# Shaping a nanobody against a DprA winged helix protein

Our target is a DprA winged helix domain-containing protein from Eubacteriales, possibly just one domain of it. The site is mostly helical, with a loop and strands alongside, and mixes hydrophobic and charged side chains.

The target sequence: MDEELFRHLVFLEKDSGIDMEEFIKLGYFIRCNDTVYRTEKLEEELKEFIEVKKESLFAAIKELGSAKDINKVMELAGIQQFITFSILADELVREGRIVKDKENICLLK

The starting nanobody: QLQLVESGGGLVQAGGSMRLSCAASRNIDRYVLGWHRQAPGKQRELVAKIYLGVTEYADSVKGRFTISRDNTKNTVYLQMNSLKVEDTAVYYCAARPLFSTPEYWGQGTQVTVSS

Modelled complex:
Amino acid sequence: MDEELFRHLVFLEKDSGIDMEEFIKLGYFIRCNDTVYRTEKLEEELKEFIEVKKESLFAAIKELGSAKDINKVMELAGIQQFITFSILADELVREGRIVKDKENICLLK
Amino acid sequence: QLQLVESGGGLVQAGGSMRLSCAASRNIDRYVLGWHRQAPGKQRELVAKIYLGVTEYADSVKGRFTISRDNTKNTVYLQMNSLKVEDTAVYYCAARPLFSTPEYWGQGTQVTVSS
């Protein structure tokens, strides 16, 4: 899973890329009677992508001492899209590992 | 369960502006929020989506429409400027959890653009 596919999974967009039928072909969803369910493959790949990128983001914030320059943090973490950064930073906040105050991000040990 | 109620629709002249509101029954911070529309005899189509401040728009509305949200009021907005007759439709608010397929839908609000 790369960031482009991740973005498509965030928005589930029909018009600008991969649609639901393509997600089903990739094995990420399965249709049963008119209801679409997430597969174990999707759960495992999302978990792995999020965990790996989240730790890379945290390590980048730790190395820079803060996240005042979001572009430098993203570059060091190997994150190219702001939606990826936003979701991962939100996860780190929920885990109590960083604090986000408007435009500032600070480490919690 | 999440309930969504749209408001702000009505009649407007071409070239005019209108703002739609969608009130949610609970916190919407971690939902992908969107506006869709359905014109008479047409399929429902995406207008705009927003998640964590990141927005996406249908090509037909880029530069004219702006989606936004106010998490303190559990409300999502659609600011529609430079309205065209082709924008005439029922507008629906939609919300879903991240990476999920089931969506919550409002009842819709009619927008009619007259020339």

Every structure and binding effect here comes from a prediction model, not from a laboratory experiment. Mutations are always in the nanobody, numbered sequentially along its chain. We compare each mutant with the parent sequence, the best design so far.

## Mutant 1

We begin with leucine in place of Tyr51, histidine in place of Glu56 and glutamine in place of Arg96. All three originals touch target Phe11; Glu56 also pairs with target Arg7, and Arg96 hydrogen-bonds to the target backbone at Val10 and Phe11.

The mutant is predicted to bind worse. Leu51 retains hydrophobic contact, but the salt bridge and those backbone bonds disappear, which may explain the decline. We keep the starting sequence.

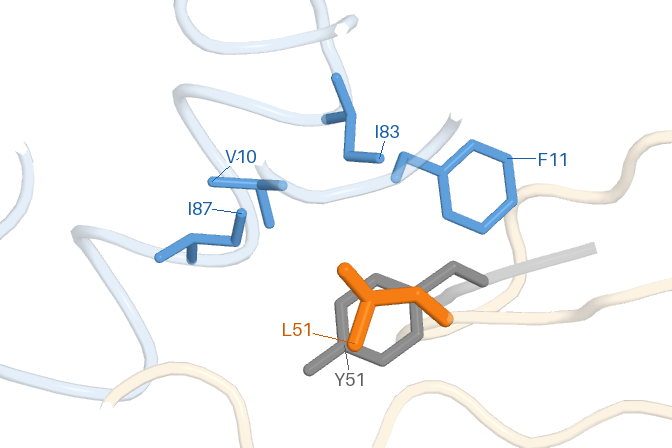
Leucine (orange) in place of Tyr51 (gray), with target Val10, Phe11, Ile83 and Ile87 (blue). Only one of the repeated predictions is pictured each time, with dashes for its possible hydrogen bonds; a bond that most other predictions lack is treated as absent in the text.

## Mutant 2

Next come alanine in place of Arg30, aspartate in place of Glu56 and alanine in place of Ser100. Arg30 pairs with target Asp90 and Glu56 with target Arg7, while Ser100 grazes target Leu12.

These mutations are predicted to destabilize the complex greatly, and are dropped. No reliable binding arrangement emerges, perhaps because two salt bridges are disturbed at once.

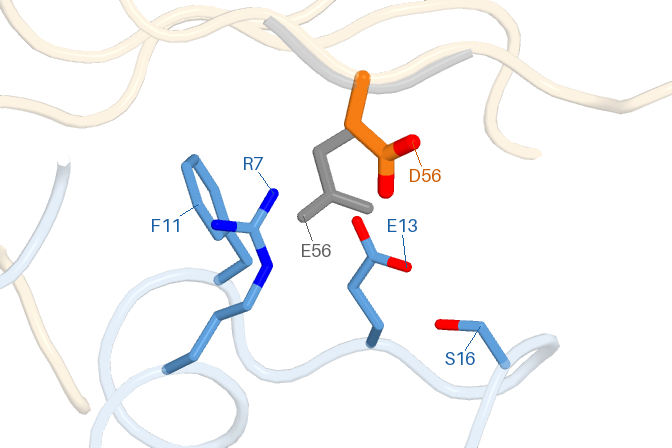
Aspartate in place of Glu56, overlaid on the parent's pose near target Arg7, Phe11 and Glu13.

## Mutant 3

Now take arginine in place of Glu56 and glutamate in place of Ser100. Glu56, in CDR2, pairs with target Arg7 but sits near the like-charged target Glu13. Ser100, in CDR3, makes little contact.

The modelled interaction gets stronger, and both mutations join the parent sequence. Glu100 forms a salt bridge with target Arg38, while Arg56 only brushes target Phe11 and Glu13. The new charge pair and relief of repulsion may both contribute.

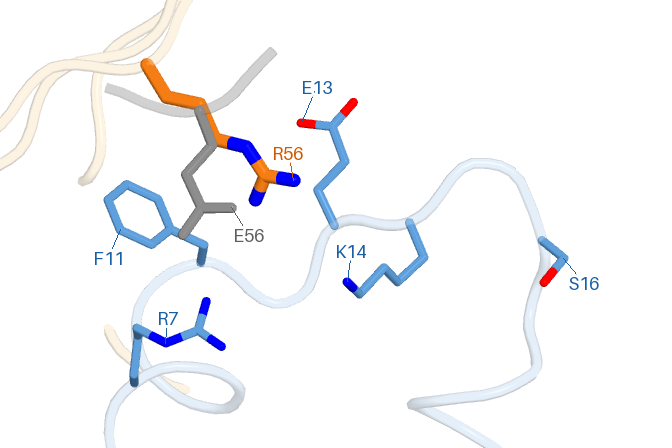
Arginine in place of Glu56, with target Arg7, Phe11 and Glu13.

## Mutant 4

Here we have serine in place of Lys49, aspartate in place of Tyr51 and glycine in place of Arg96. Lys49 and Arg96 both bond to the backbone of target Phe11, and Tyr51 rests against target Ile87.

This is expected to be a much weaker binder, with no dependable placement, so the parent stands. Removing two hydrogen-bond donors and putting charge on a hydrophobic patch are both plausible costs.

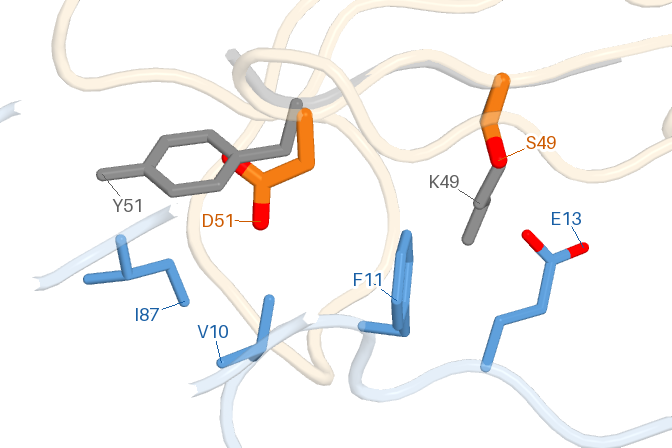
Aspartate in place of Tyr51 and serine in place of Lys49, overlaid on the parent's pose near target Phe11 and Ile87.

## Mutant 5

Consider phenylalanine in place of Tyr51 and valine in place of Thr101. Tyr51 touches target Ile87; Thr101 lies against target Phe29 and Val36, hydrogen-bonding to the latter's backbone.

The pair is predicted to diminish binding sharply and is set aside. Each mutation removes a hydroxyl, but without a trustworthy structure the cause stays unclear.

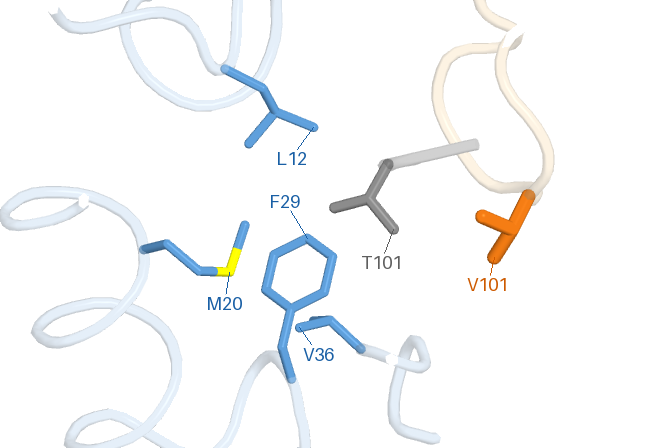
Valine in place of Thr101, overlaid on the parent's pose near target Phe29 and Val36.

## Mutant 6

This time we have phenylalanine in place of both Tyr51, beside target Ile87, and Thr101, beside target Phe29 and Val36.

The modelled interaction gets much weaker, and neither mutation is kept. Phe51 adds contact with target Phe11, and Phe101 with target Met20. However, position 101 loses its hydrogen bond, and nanobody Arg96 loses its bond to target Phe11. The bulky ring may displace CDR3.

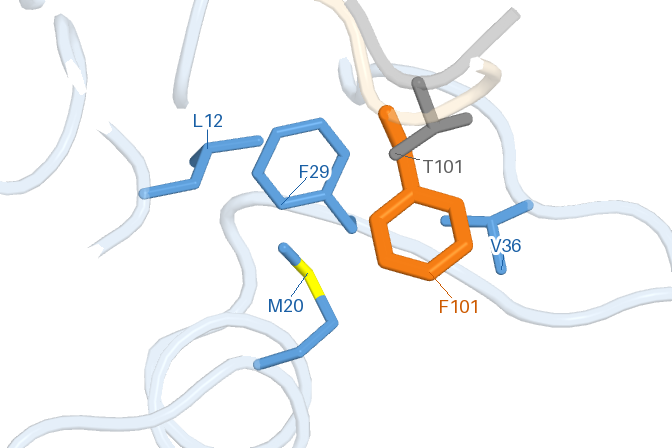
Phenylalanine in place of Thr101, with target Met20, Phe29 and Val36.

## Mutant 7

We now combine phenylalanine in place of Tyr51, asparagine in place of Leu52 and valine in place of Thr101. On the target, the originals touch Ile87, Asp90, and Phe29 with Val36, respectively.

The combination is predicted to stabilize the complex, and all three carry forward. Asn52 hydrogen-bonds to target Ser86 and Asp90, Phe51 nestles among target Val10, Phe11, Ile83 and Ile87, and Val101 keeps the strand packing.

Notice that only Asn52 separates this from mutant 5. In this background it makes the difference, probably by giving polar neighbors a polar partner.

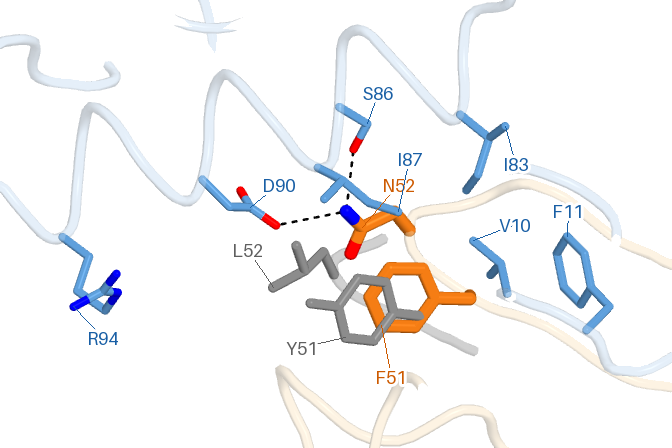
Phenylalanine in place of Tyr51 and asparagine in place of Leu52, with target Phe11, Ser86, Ile87 and Asp90.

## Mutant 8

Next are glutamine in place of Ile50 and methionine in place of Phe99. Ile50 hardly reaches target Phe11, whereas Phe99 sits among target Phe6, Leu9, Val10 and Leu46.

The mutant is predicted to bind far worse, its position is uncertain, and we leave it behind. Flexible methionine may fill that pocket poorly, though glutamine could also unsettle the nanobody itself.

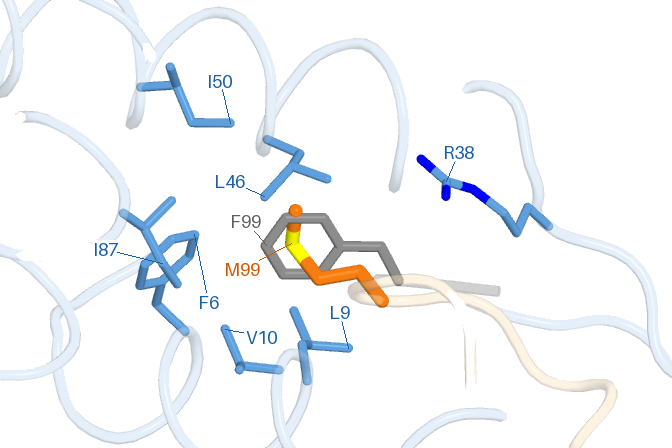
Methionine in place of Phe99, with target Phe6, Leu9, Val10 and Leu46.

## Mutant 9

Take glutamine in place of Asn52, tyrosine in place of Val54 and isoleucine in place of Arg96. Asn52 bonds to target Ser86 and Asp90, Val54 touches target Phe11 and Ile83, and Arg96 holds the target backbone.

Together they are predicted to destabilize the complex severely, so none stays. There is no convincing structure to inspect, but isoleucine cannot supply arginine's hydrogen bonds, one likely cost.

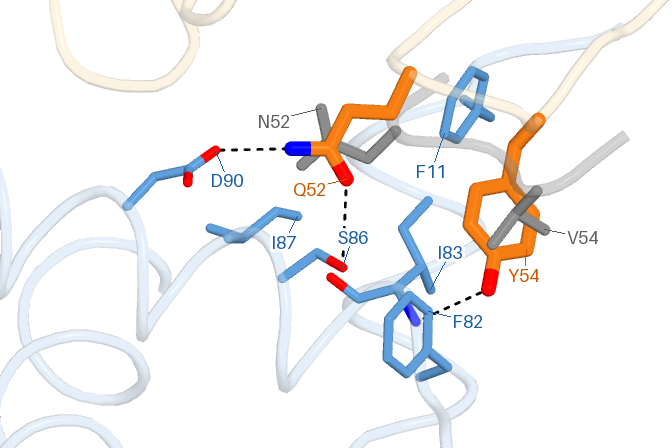
Glutamine in place of Asn52 and tyrosine in place of Val54, with target Ile83, Ser86 and Asp90.

## Mutant 10

Here come leucine in place of both Phe51 and Asn52, and aspartate in place of Glu100. Phe51 covers the hydrophobic patch around target Phe11, Asn52 bonds to target Ser86 and Asp90, and Glu100 pairs with target Arg38.

The result is expected to be a weaker binder, leaving the parent unchanged. Leu51 misses target Val10, Leu52 lacks the hydrogen bonds, and the shorter Asp100 touches target Arg38 without a salt bridge. These losses apparently outweigh new salt bridges from CDR1.

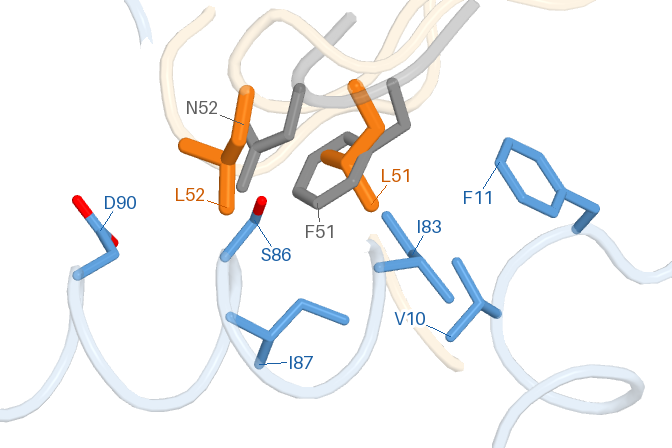
Leucine in place of both Asn52 and Phe51, with target Val10, Ser86, Ile87 and Asp90.

## Mutant 11

Now we have glutamine in place of Asn52, tyrosine in place of Arg96 and isoleucine in place of Phe99. On the target, the originals engage Ser86 and Asp90, the Val10–Phe11 backbone, and the Phe6 pocket, respectively.

The modelled interaction gets far weaker, and we discard the mutant. With three anchors altered and no settled arrangement, we cannot apportion the loss.

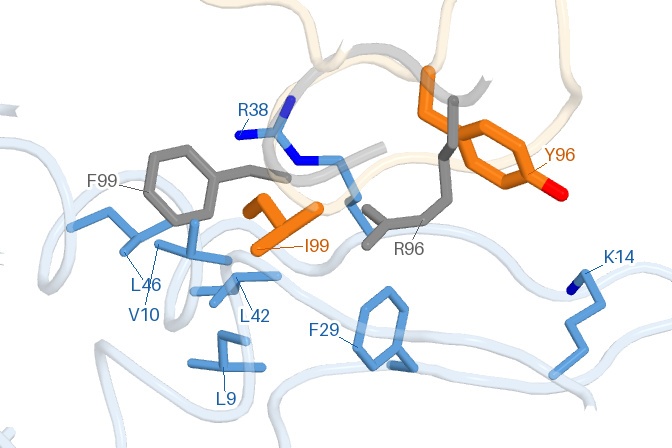
Isoleucine in place of Phe99 and tyrosine in place of Arg96, with target Leu9, Val10 and Leu46.

## Mutant 12

Consider isoleucine in place of Val32, tyrosine in place of Asn52 and glutamate in place of Phe99. Val32 touches target Val10 and Phe11, Asn52 bonds to target Ser86 and Asp90, and Phe99 fills its pocket.

This set is predicted to diminish binding greatly and is not retained. Its placement is unreliable, though burying a carboxylate among hydrophobic residues would probably be costly.

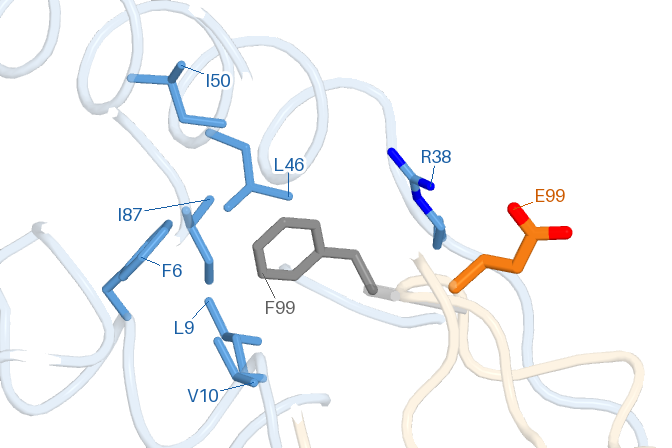
Glutamate in place of Phe99, overlaid on the parent's pose near target Phe6, Leu9 and Leu46.

## Mutant 13

Within CDR2, take valine in place of Lys49, glutamate in place of Val54 and glycine in place of Arg56. All three originals touch target Phe11, and Arg56 by now pairs with target Glu13.

The mutant is predicted to bind much worse and finds no clear position, so the parent remains. Lost packing and a more negative loop near target Glu13 could both matter.

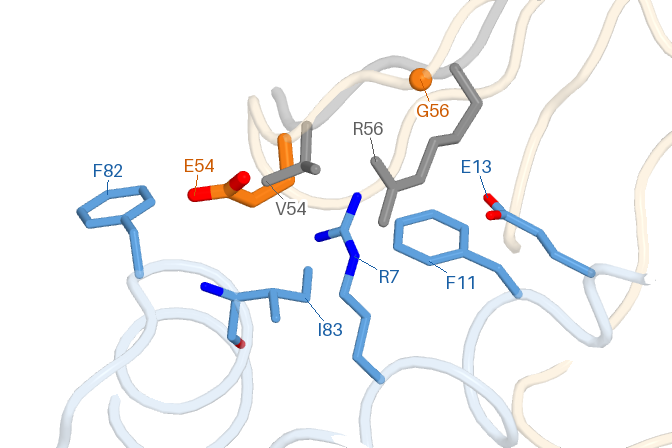
Glutamate in place of Val54 and glycine in place of Arg56, with target Phe11, Glu13 and Ile83.

## Mutant 14

Next come glutamate in place of Gly53, proline in place of Thr55 and glutamate in place of Pro102. None of the originals touches the target consistently.

The mutations are predicted to boost binding, and all enter the parent sequence. Glu53 merely skims target Phe82 and Ser86, and the others still lack steady contact. Elsewhere, nanobody Lys49 gains a salt bridge with target Glu13. Direct contacts do not explain the gain; altered loop shape might.

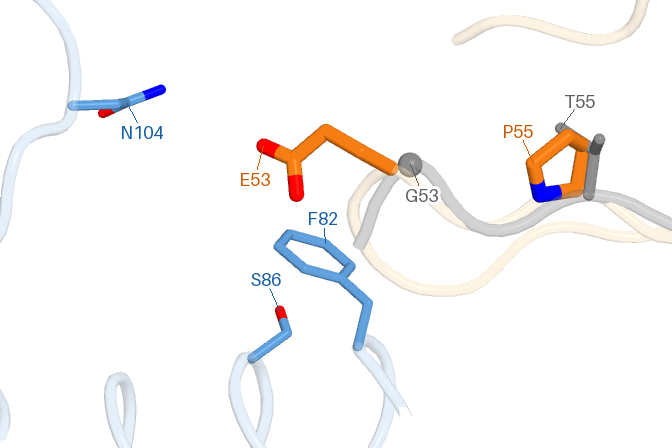
Glutamate in place of Gly53 and proline in place of Thr55, with target Phe82, Ser86 and Asn104.

## Mutant 15

Here are leucine in place of Phe51, serine in place of Asn52 and tyrosine in place of Phe99. Phe51 covers target Phe11 and its neighbors, Asn52 bonds to target Ser86 and Asp90, and Phe99 occupies its pocket.

The modelled interaction gets weaker, so we keep the parent. Ser52 preserves the hydrogen bonds, but Leu51 loses target Phe11, and Tyr99 trades target Leu9 and Val10 for Ile50. Poorer packing seems to outweigh new salt bridges elsewhere.

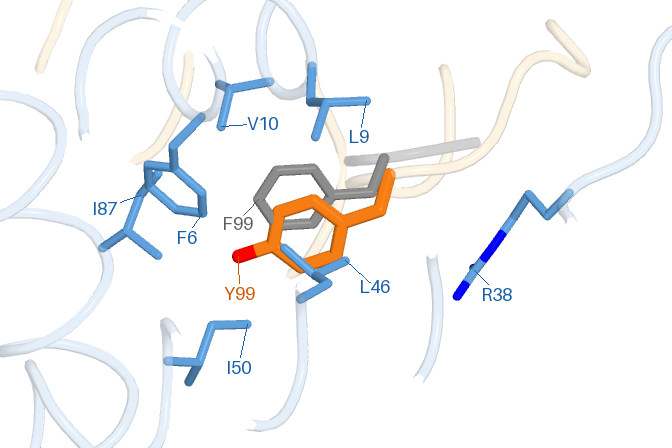
Tyrosine in place of Phe99, with target Phe6, Leu9, Val10, Leu46 and Ile50.

## Mutant 16

Now take tyrosine in place of Lys49, aspartate in place of Val54 and phenylalanine in place of Arg96. Lys49 and Arg96 bond to the target backbone, while Val54 touches target Phe11, Phe82 and Ile83.

This is expected to be a far weaker binder, with no credible arrangement, and is dropped. Lost backbone bonds and charge against a hydrophobic surface are plausible reasons.

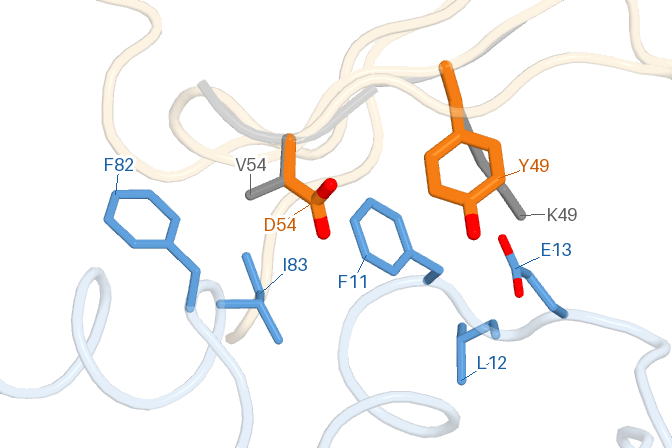
Tyrosine in place of Lys49 and aspartate in place of Val54, overlaid on the parent's pose near target Phe11, Glu13 and Ile83.

## What this target wants

The best design is mutant 14, which includes the mutations of mutants 3 and 7 and is predicted to bind far better than the start.

Its sequence: QLQLVESGGGLVQAGGSMRLSCAASRNIDRYVLGWHRQAPGKQRELVAKIFNEVPRYADSVKGRFTISRDNTKNTVYLQMNSLKVEDTAVYYCAARPLFEVEEYWGQGTQVTVSS

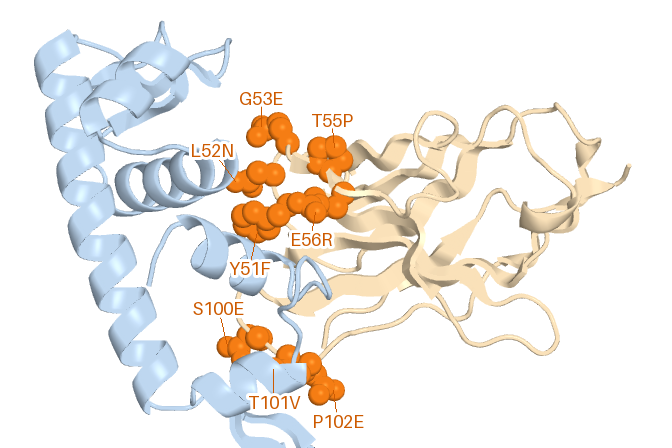
The final complex, with the target pale blue, the nanobody pale orange and side chains that differ from the start as orange spheres.

The predictions favor a hydrophobic center: phenylalanine at nanobody position 51 against target Val10, Phe11, Ile83 and Ile87, another at 99 in the target's Phe6 pocket, and compact valines at 54 and 101.

Around it, they favor matched polar partners. Nanobody Lys49 and Arg96 hydrogen-bond to the target backbone, Asn52 meets target Ser86 and Asp90, Glu100 reaches target Arg38, and Arg56 pairs with target Glu13 and Asp15.

They disfavor replacing nanobody Lys49, Arg96 or Phe99, placing acids on the hydrophobic patches, and putting a large ring at 101. Because the mutations come in groups, most of these preferences remain inferences, with Asn52 the best isolated gain.